# Mutating an antibody Fv against a NifX family protein

The target was a predicted Fe-Mo cluster-binding protein of the NifX family, from Negativicutes.

Target sequence: MSYKVAISSTDGKVVNQHFGHTEKFLIVQVDEKKEYRFLEDRSIESPCNAGGHDEWALEKAVLAVSDCRYVLCAQIGGGAGRVLEIHGIQAITIRDFIENAMKKIIAYDAKQNKLKVKAEPVL

Starting Fv: VH: EVQLVESGGGLVQPGGSLRLSCAASGFTFSSRSVHWVRQAPGKGLEWVAEFGRSDSETYYADSVKGRFTISADTSKNTAYLQMNSLRAEDTAVYYCARFIFYLKGSKSSSSEHYWGQGTLVTVSS VL: DIQMTQSPSSLSASVGDRVTITCRASQSIFSFLAWYQQKPGKAPKLLIYSASNLQSGVPSRFSGSRSGTDFTLTISSLQPEDFATYYCQQYSFSGYTFGQGTKVEIK

All structures and binding outcomes here were computed predictions, not laboratory measurements.

## The surface around Ile86 and His87

Round 1 changed H:serine 110 to leucine, L:phenylalanine 32 to tyrosine and L:phenylalanine 93 to glycine (H: and L: mark the heavy and light chains, each numbered sequentially; target residues have no prefix). H:Ser110 had no stable contact, L:Phe32 lay against Glu59, Leu63 and His87, and L:Phe93 against Glu55 and Glu59. Predicted binding was far weaker than for the starting design, which remained the baseline, the best design so far. The variant could not be placed reliably, so no contacts explained the loss.

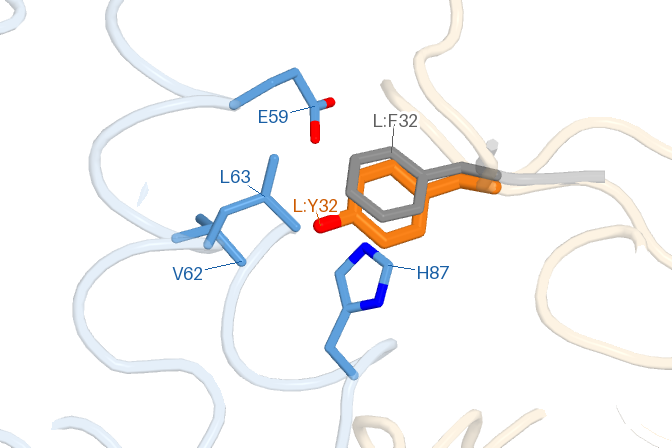
L:Phenylalanine 32 to tyrosine, with the old side chain gray, the new one orange, and target Glu59, Val62, Leu63 and His87 blue. Only one of the repeated predictions is pictured each time, with dashes for its possible hydrogen bonds; the text goes by what most predictions agree on, which may be fewer bonds.

Round 2 mutated H:phenylalanine 101 to arginine and H:leucine 103 to threonine. H:Phe101 rested on Ile86, their backbones hydrogen-bonded, while H:Leu103 touched Ser66 and His87. The calculation strongly disfavored the pair. No dependable binding mode emerged, perhaps because charged and polar side chains were poor substitutes for nonpolar packing.

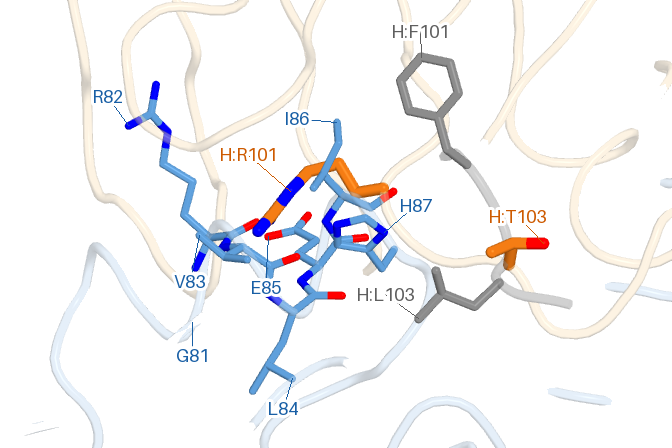
H:Phenylalanine 101 to arginine and H:leucine 103 to threonine, with target Gly81 through His87.

Round 3 changed H:glycine 52, which had no stable contact, to tyrosine, and H:leucine 103, against Ser66 and His87, to phenylalanine. The variant was superior by the score and became the baseline. In a shifted pose, H:Tyr52 hydrogen-bonded to the Gly81 backbone and lay against Gly81, Arg82 and Glu85. H:Phe103 kept the leucine's partners and added Val62, Leu63 and Ile89. Both rings plausibly covered unused surface, although their contributions could not be separated.

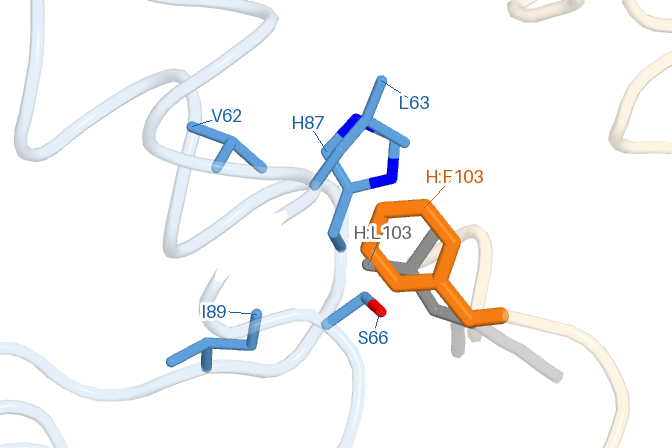
H:Leucine 103 to phenylalanine, with target Val62, Leu63, Ser66, His87 and Ile89.

Round 4 took H:aspartate 55 to serine and L:serine 92 to leucine. The aspartate grazed Gly78, and the serine had no regular partner. Predicted binding was weaker. The Fv shifted, leaving H:Ser55 without a lasting contact and L:Leu92 just brushing Glu55 and Val83. Such marginal contacts did not explain the decline.

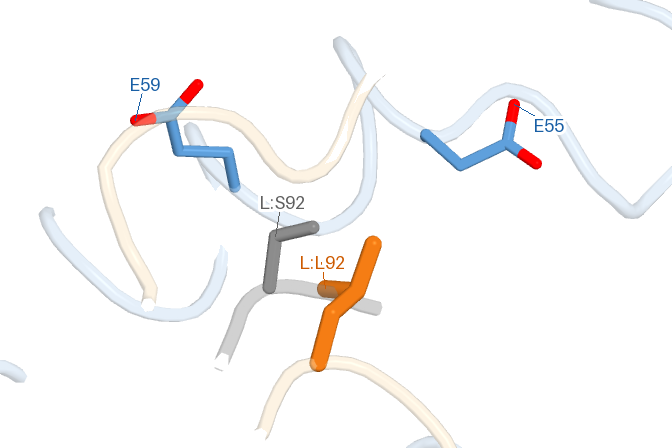
L:Serine 92 to leucine, with target Glu55 and Glu59.

Round 5 combined H:arginine 32 to phenylalanine, H:phenylalanine 101 to leucine and L:serine 28 to glutamate. H:Arg32 skimmed Glu85 and Gly88, H:Phe101 covered Ile86 and made backbone hydrogen bonds to Ile86 and His87, and L:Ser28 had no stable contact. The result was far inferior by the score, with no trustworthy pose. Losing the ring over Ile86 may have mattered, as may adding negative charge to a loop facing Glu59.

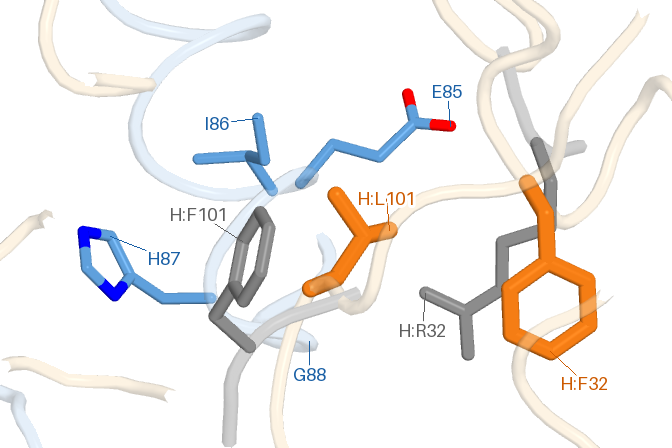
H:Phenylalanine 101 to leucine and H:arginine 32 to phenylalanine, with target Glu85 through Gly88.

Round 6 mutated H:phenylalanine 29 to isoleucine, H:isoleucine 100 to tryptophan and L:tyrosine 96 to tryptophan. H:Phe29 contacted Leu123, H:Ile100 lightly touched Glu85 through Gly88, and L:Tyr96 leaned on Ile86. Predicted binding was much weaker. The complex was too uncertain to interpret, but the tryptophans may have crowded the area around Ile86.

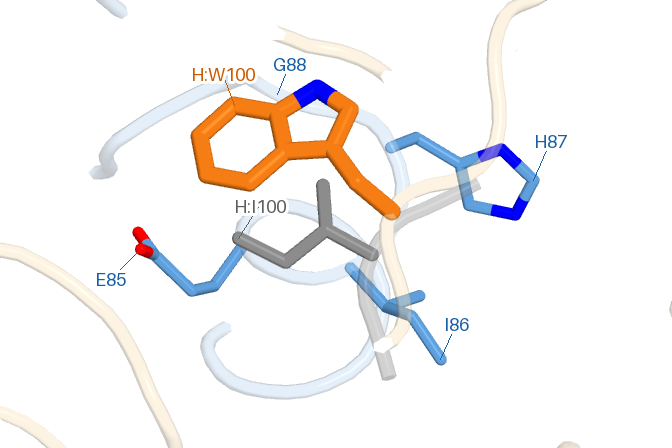
H:Isoleucine 100 to tryptophan, with target Glu85 through Gly88.

## The helices bearing Glu59 and Arg82

Round 7 changed L:phenylalanine 30 to alanine and L:serine 94 to glycine. The ring lay against Trp56 and Glu59, whereas the serine had no steady partner. The variant was about level by the score, and the baseline stood. After a shift, L:Ala30 only grazed Glu59 and L:Gly94 grazed Arg82, suggesting that the ring was dispensable.

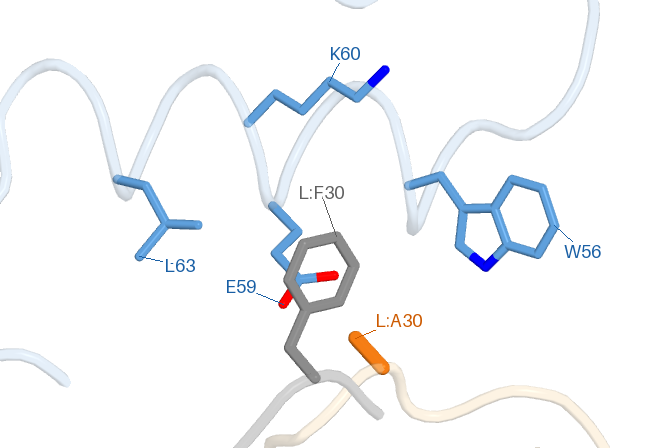
L:Phenylalanine 30 to alanine, with target Trp56, Glu59, Lys60 and Leu63.

Round 8 changed H:tyrosine 59, which rested on Arg82, to serine, and L:phenylalanine 30, against Trp56 and Glu59, to tryptophan. Predicted binding was essentially unchanged, and neither mutation was kept. L:Trp30 held the same partners, H:Ser59 lost Arg82, and the altered pose let H:Arg32 form a salt bridge with Glu85. Either these differences mattered little or they offset one another.

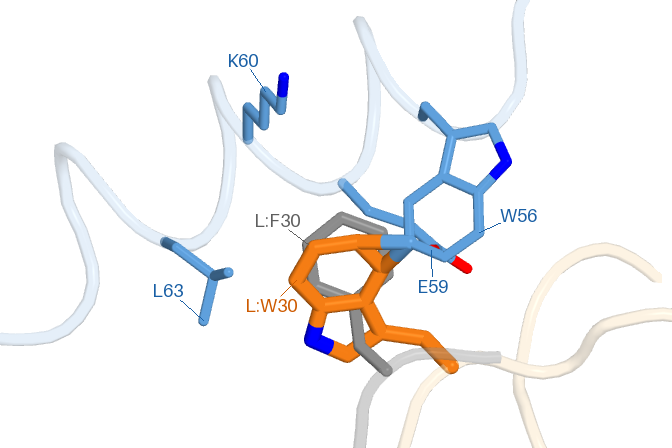
L:Phenylalanine 30 to tryptophan, with target Trp56, Glu59, Lys60 and Leu63.

Round 9 took H:phenylalanine 29 to valine, H:serine 33 to lysine and H:isoleucine 100 to aspartate. H:Phe29 touched Leu123, H:Ser33 hydrogen-bonded to Glu85 through backbone and side chain, and H:Ile100 skirted Glu85 through Gly88. The calculation heavily disfavored this set and gave no reliable complex. Although lysine can pair with glutamate, it may have been too long here, and burying an aspartate could also have been costly.

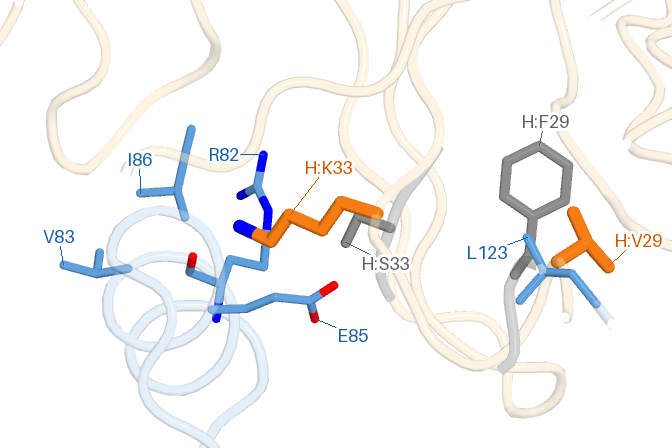
H:Phenylalanine 29 to valine and H:serine 33 to lysine, with target Arg82, Glu85, Ile86 and Leu123.

Round 10 mutated H:phenylalanine 101 to tyrosine, L:phenylalanine 30 to alanine and L:phenylalanine 93 to glycine. H:Phe101 engaged Ile86 and His87, L:Phe30 met Trp56 and Glu59, and L:Phe93 met Glu55, Leu58 and Val83. Predicted binding was stronger, and all three entered the baseline.

H:Tyr101 preserved the earlier contacts, L:Ala30 fitted against Glu55 and Glu59, and the L:Gly93 backbone hydrogen-bonded to Arg82. As the Fv shifted, L:Ser31 gained a hydrogen bond to Glu59, L:Phe32 exchanged His87 for Leu58, and H:Phe103 left Ile89. Smaller side chains probably let the light chain settle closer. Glycine had also appeared at L:93 in round 1, so that loss did not mean it was always harmful.

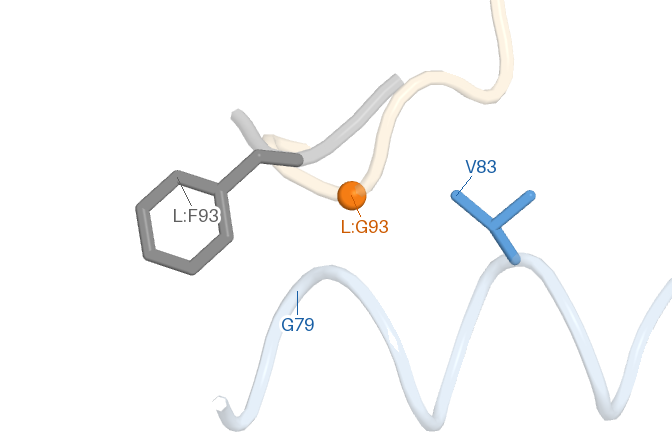
L:Phenylalanine 93 to glycine, with target Gly79 and Val83.

Round 11 combined H:tyrosine 59 to histidine, L:serine 92 to leucine and L:serine 94 to glycine. H:Tyr59 lay on Arg82, L:Ser92 brushed Gly79 and Val83, and L:Ser94 had no stable contact. The calculation favored the variant, making it the baseline.

H:His59 stayed on Arg82, L:Leu92 pressed against Glu55, and L:Gly94 remained unengaged. With another shift, H:Glu57 replaced H:Glu50 as the salt-bridge partner of Arg82, while Trp56 gained a hydrogen bond with L:Ser28 and packing from L:Ala30. The leucine, part of the disfavored pair in round 4, may have fitted better once its neighbor was glycine.

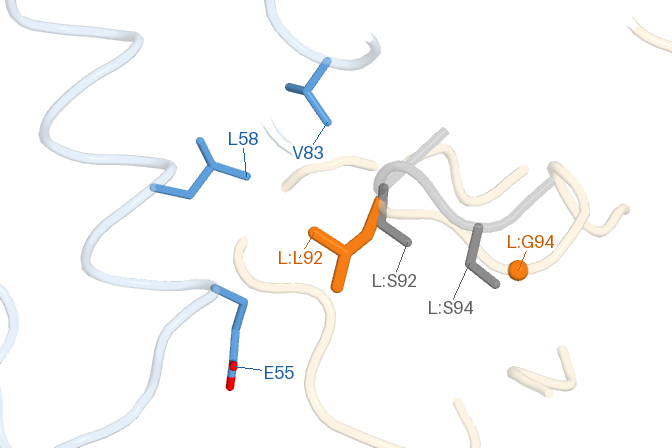
L:Serine 92 to leucine and L:serine 94 to glycine, with target Glu55, Leu58 and Val83.

## The heavy-chain loops and their neighbors

Round 12 changed H:arginine 53 to histidine, H:phenylalanine 99 to arginine and H:phenylalanine 103 to leucine. H:Arg53 contacted Gln90, H:Phe99 grazed Ile86, and H:Phe103 sat among Val62, Leu63, Ser66 and His87. By the score, the variant was far inferior. In the rearranged complex H:His53 had no steady partner, H:Arg99 met Ile86 while L:Tyr96 lost it, and H:Leu103 lay against Arg69. Vacating the Val62 and Leu63 patch and bringing a charge against Ile86 were both plausible causes.

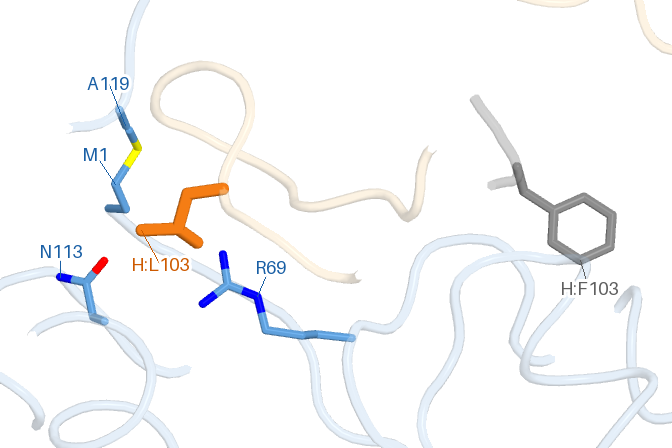
H:Phenylalanine 103 to leucine, with target Met1, Arg69, Asn113 and Ala119.

Round 13 took H:arginine 53 to lysine, H:tyrosine 102 to glycine and L:serine 31 to threonine. The arginine lay against Gln90 and the tyrosine against Gly88, while the serine hydrogen-bonded to Glu59. Predicted binding was weaker. L:Thr31 kept those bonds and added packing against Trp56 and Glu59, and H:Lys53 bonded to the Ala91 backbone, but H:Gly102 merely brushed His87. The shifted pose also broke the bond from H:Tyr101 to His87. A looser loop may have outweighed the gains, which included salt bridges to Arg82 and Glu85.

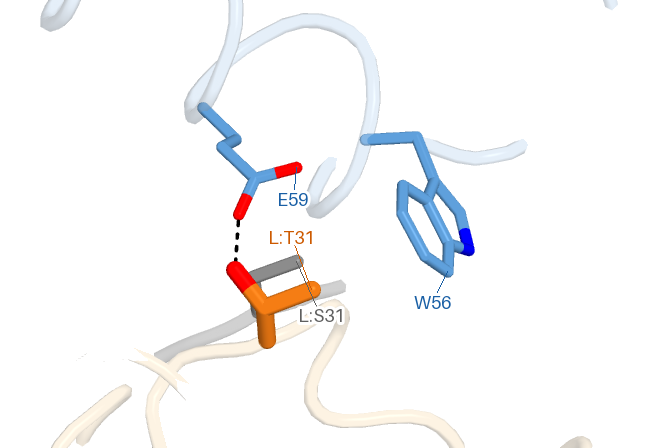
L:Serine 31 to threonine, with target Trp56 and Glu59.

Round 14 mutated H:glycine 26 to alanine, H:phenylalanine 27 to leucine and H:phenylalanine 103 to methionine. The first two scarcely reached Glu120, and the third contacted Val62, Leu63, Ser66 and His87. The calculation disfavored the combination. H:Met103 retained these partners, but the Glu120 contacts vanished, as did the backbone bonds from H:Tyr101 to His87 and from L:Ser31 to Glu59. Flexible methionine perhaps braced the pose less well than a ring, though its effect was not isolated.

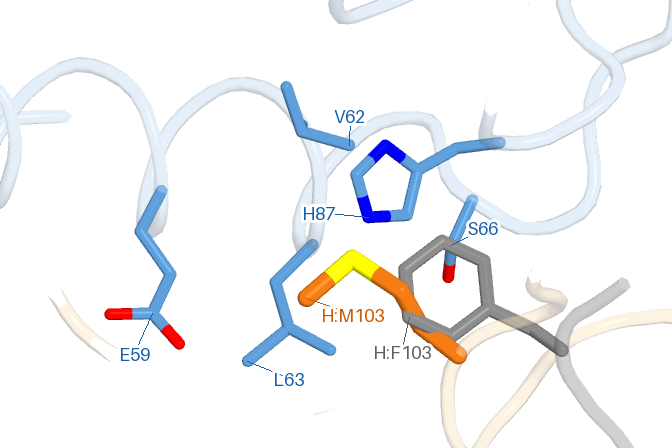
H:Phenylalanine 103 to methionine, with target Val62, Leu63, Ser66 and His87.

## The light chain at His87

Round 15 changed L:serine 28 to phenylalanine, L:phenylalanine 32 to methionine and L:tyrosine 91 to histidine. L:Ser28 hydrogen-bonded to Glu55 and Trp56, and L:Phe32 covered Leu58, Glu59 and Val83. L:Tyr91 lay against Ile86 and His87, hydrogen-bonding to the latter. Predicted binding was far weaker. No credible pose remained, possibly because several light-chain supports were disturbed together.

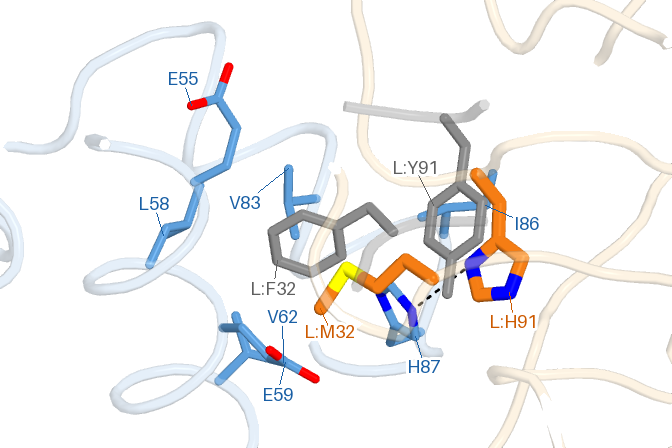
L:Phenylalanine 32 to methionine and L:tyrosine 91 to histidine, with target Leu58, Glu59, Val83, Ile86 and His87.

Round 16 combined H:glycine 26 to proline, H:phenylalanine 99 to leucine and L:tyrosine 91 to glycine. The heavy-chain residues only skimmed Glu120 and Ile86, respectively, whereas L:Tyr91 held Ile86 and His87. This variant was greatly inferior by the score and could not be positioned with confidence. Losing the tyrosine was a likely cause, although proline could also have distorted its loop.

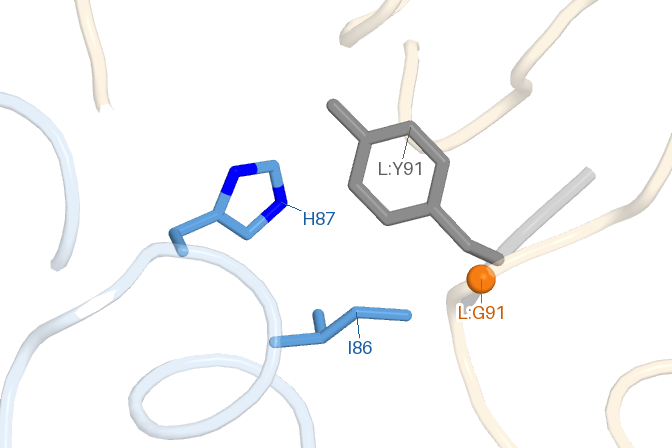
L:Tyrosine 91 to glycine, with target Ile86 and His87.

## The whole interface

The best design came from round 11 and carried the mutations of rounds 3, 10 and 11. Its interface was confidently modelled, and its predicted binding was far stronger than at the start.

Final Fv: VH: EVQLVESGGGLVQPGGSLRLSCAASGFTFSSRSVHWVRQAPGKGLEWVAEFYRSDSETHYADSVKGRFTISADTSKNTAYLQMNSLRAEDTAVYYCARFIYYFKGSKSSSSEHYWGQGTLVTVSS VL: DIQMTQSPSSLSASVGDRVTITCRASQSIASFLAWYQQKPGKAPKLLIYSASNLQSGVPSRFSGSRSGTDFTLTISSLQPEDFATYYCQQYLGGGYTFGQGTKVEIK

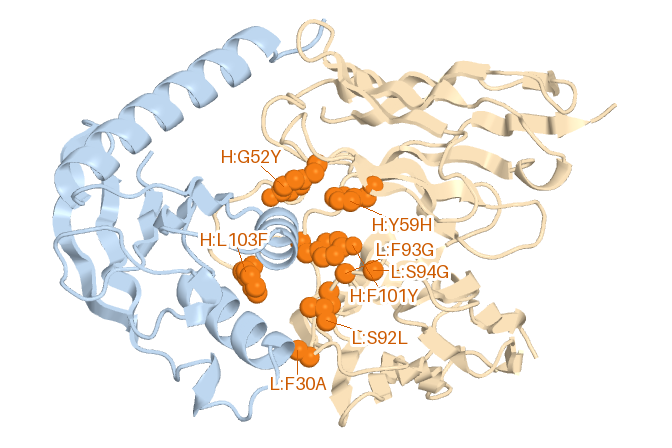
The final complex, with the target pale blue, the Fv pale orange and side chains differing from the start as orange spheres.

The predictions favored aromatic residues around Ile86, His87 and Gly88: H:Tyr101 with its backbone hydrogen bonds, H:Tyr102, L:Tyr91 and L:Tyr96. They also favored phenylalanine on the adjoining nonpolar surface, with H:Phe103 against Val62 and Leu63, and L:Phe32 against Leu58 and Val83. Around Arg82 and Glu85, the preferred design combined the polar rings of H:Tyr52 and H:His59 with small H:Ser33 and acidic H:Glu57. Near Glu55, Trp56 and Glu59 it used hydrogen-bonding serines at L:28 and L:31, a compact L:Ala30, and L:Leu92 beside L:Gly93.

The calculation disfavored variants that removed the central rings, put charges at H:99 through H:101, or introduced tryptophans beside Ile86. Because every round changed several residues, these preferences applied most securely to combinations: rings at the center, with smaller side chains at the light-chain edge.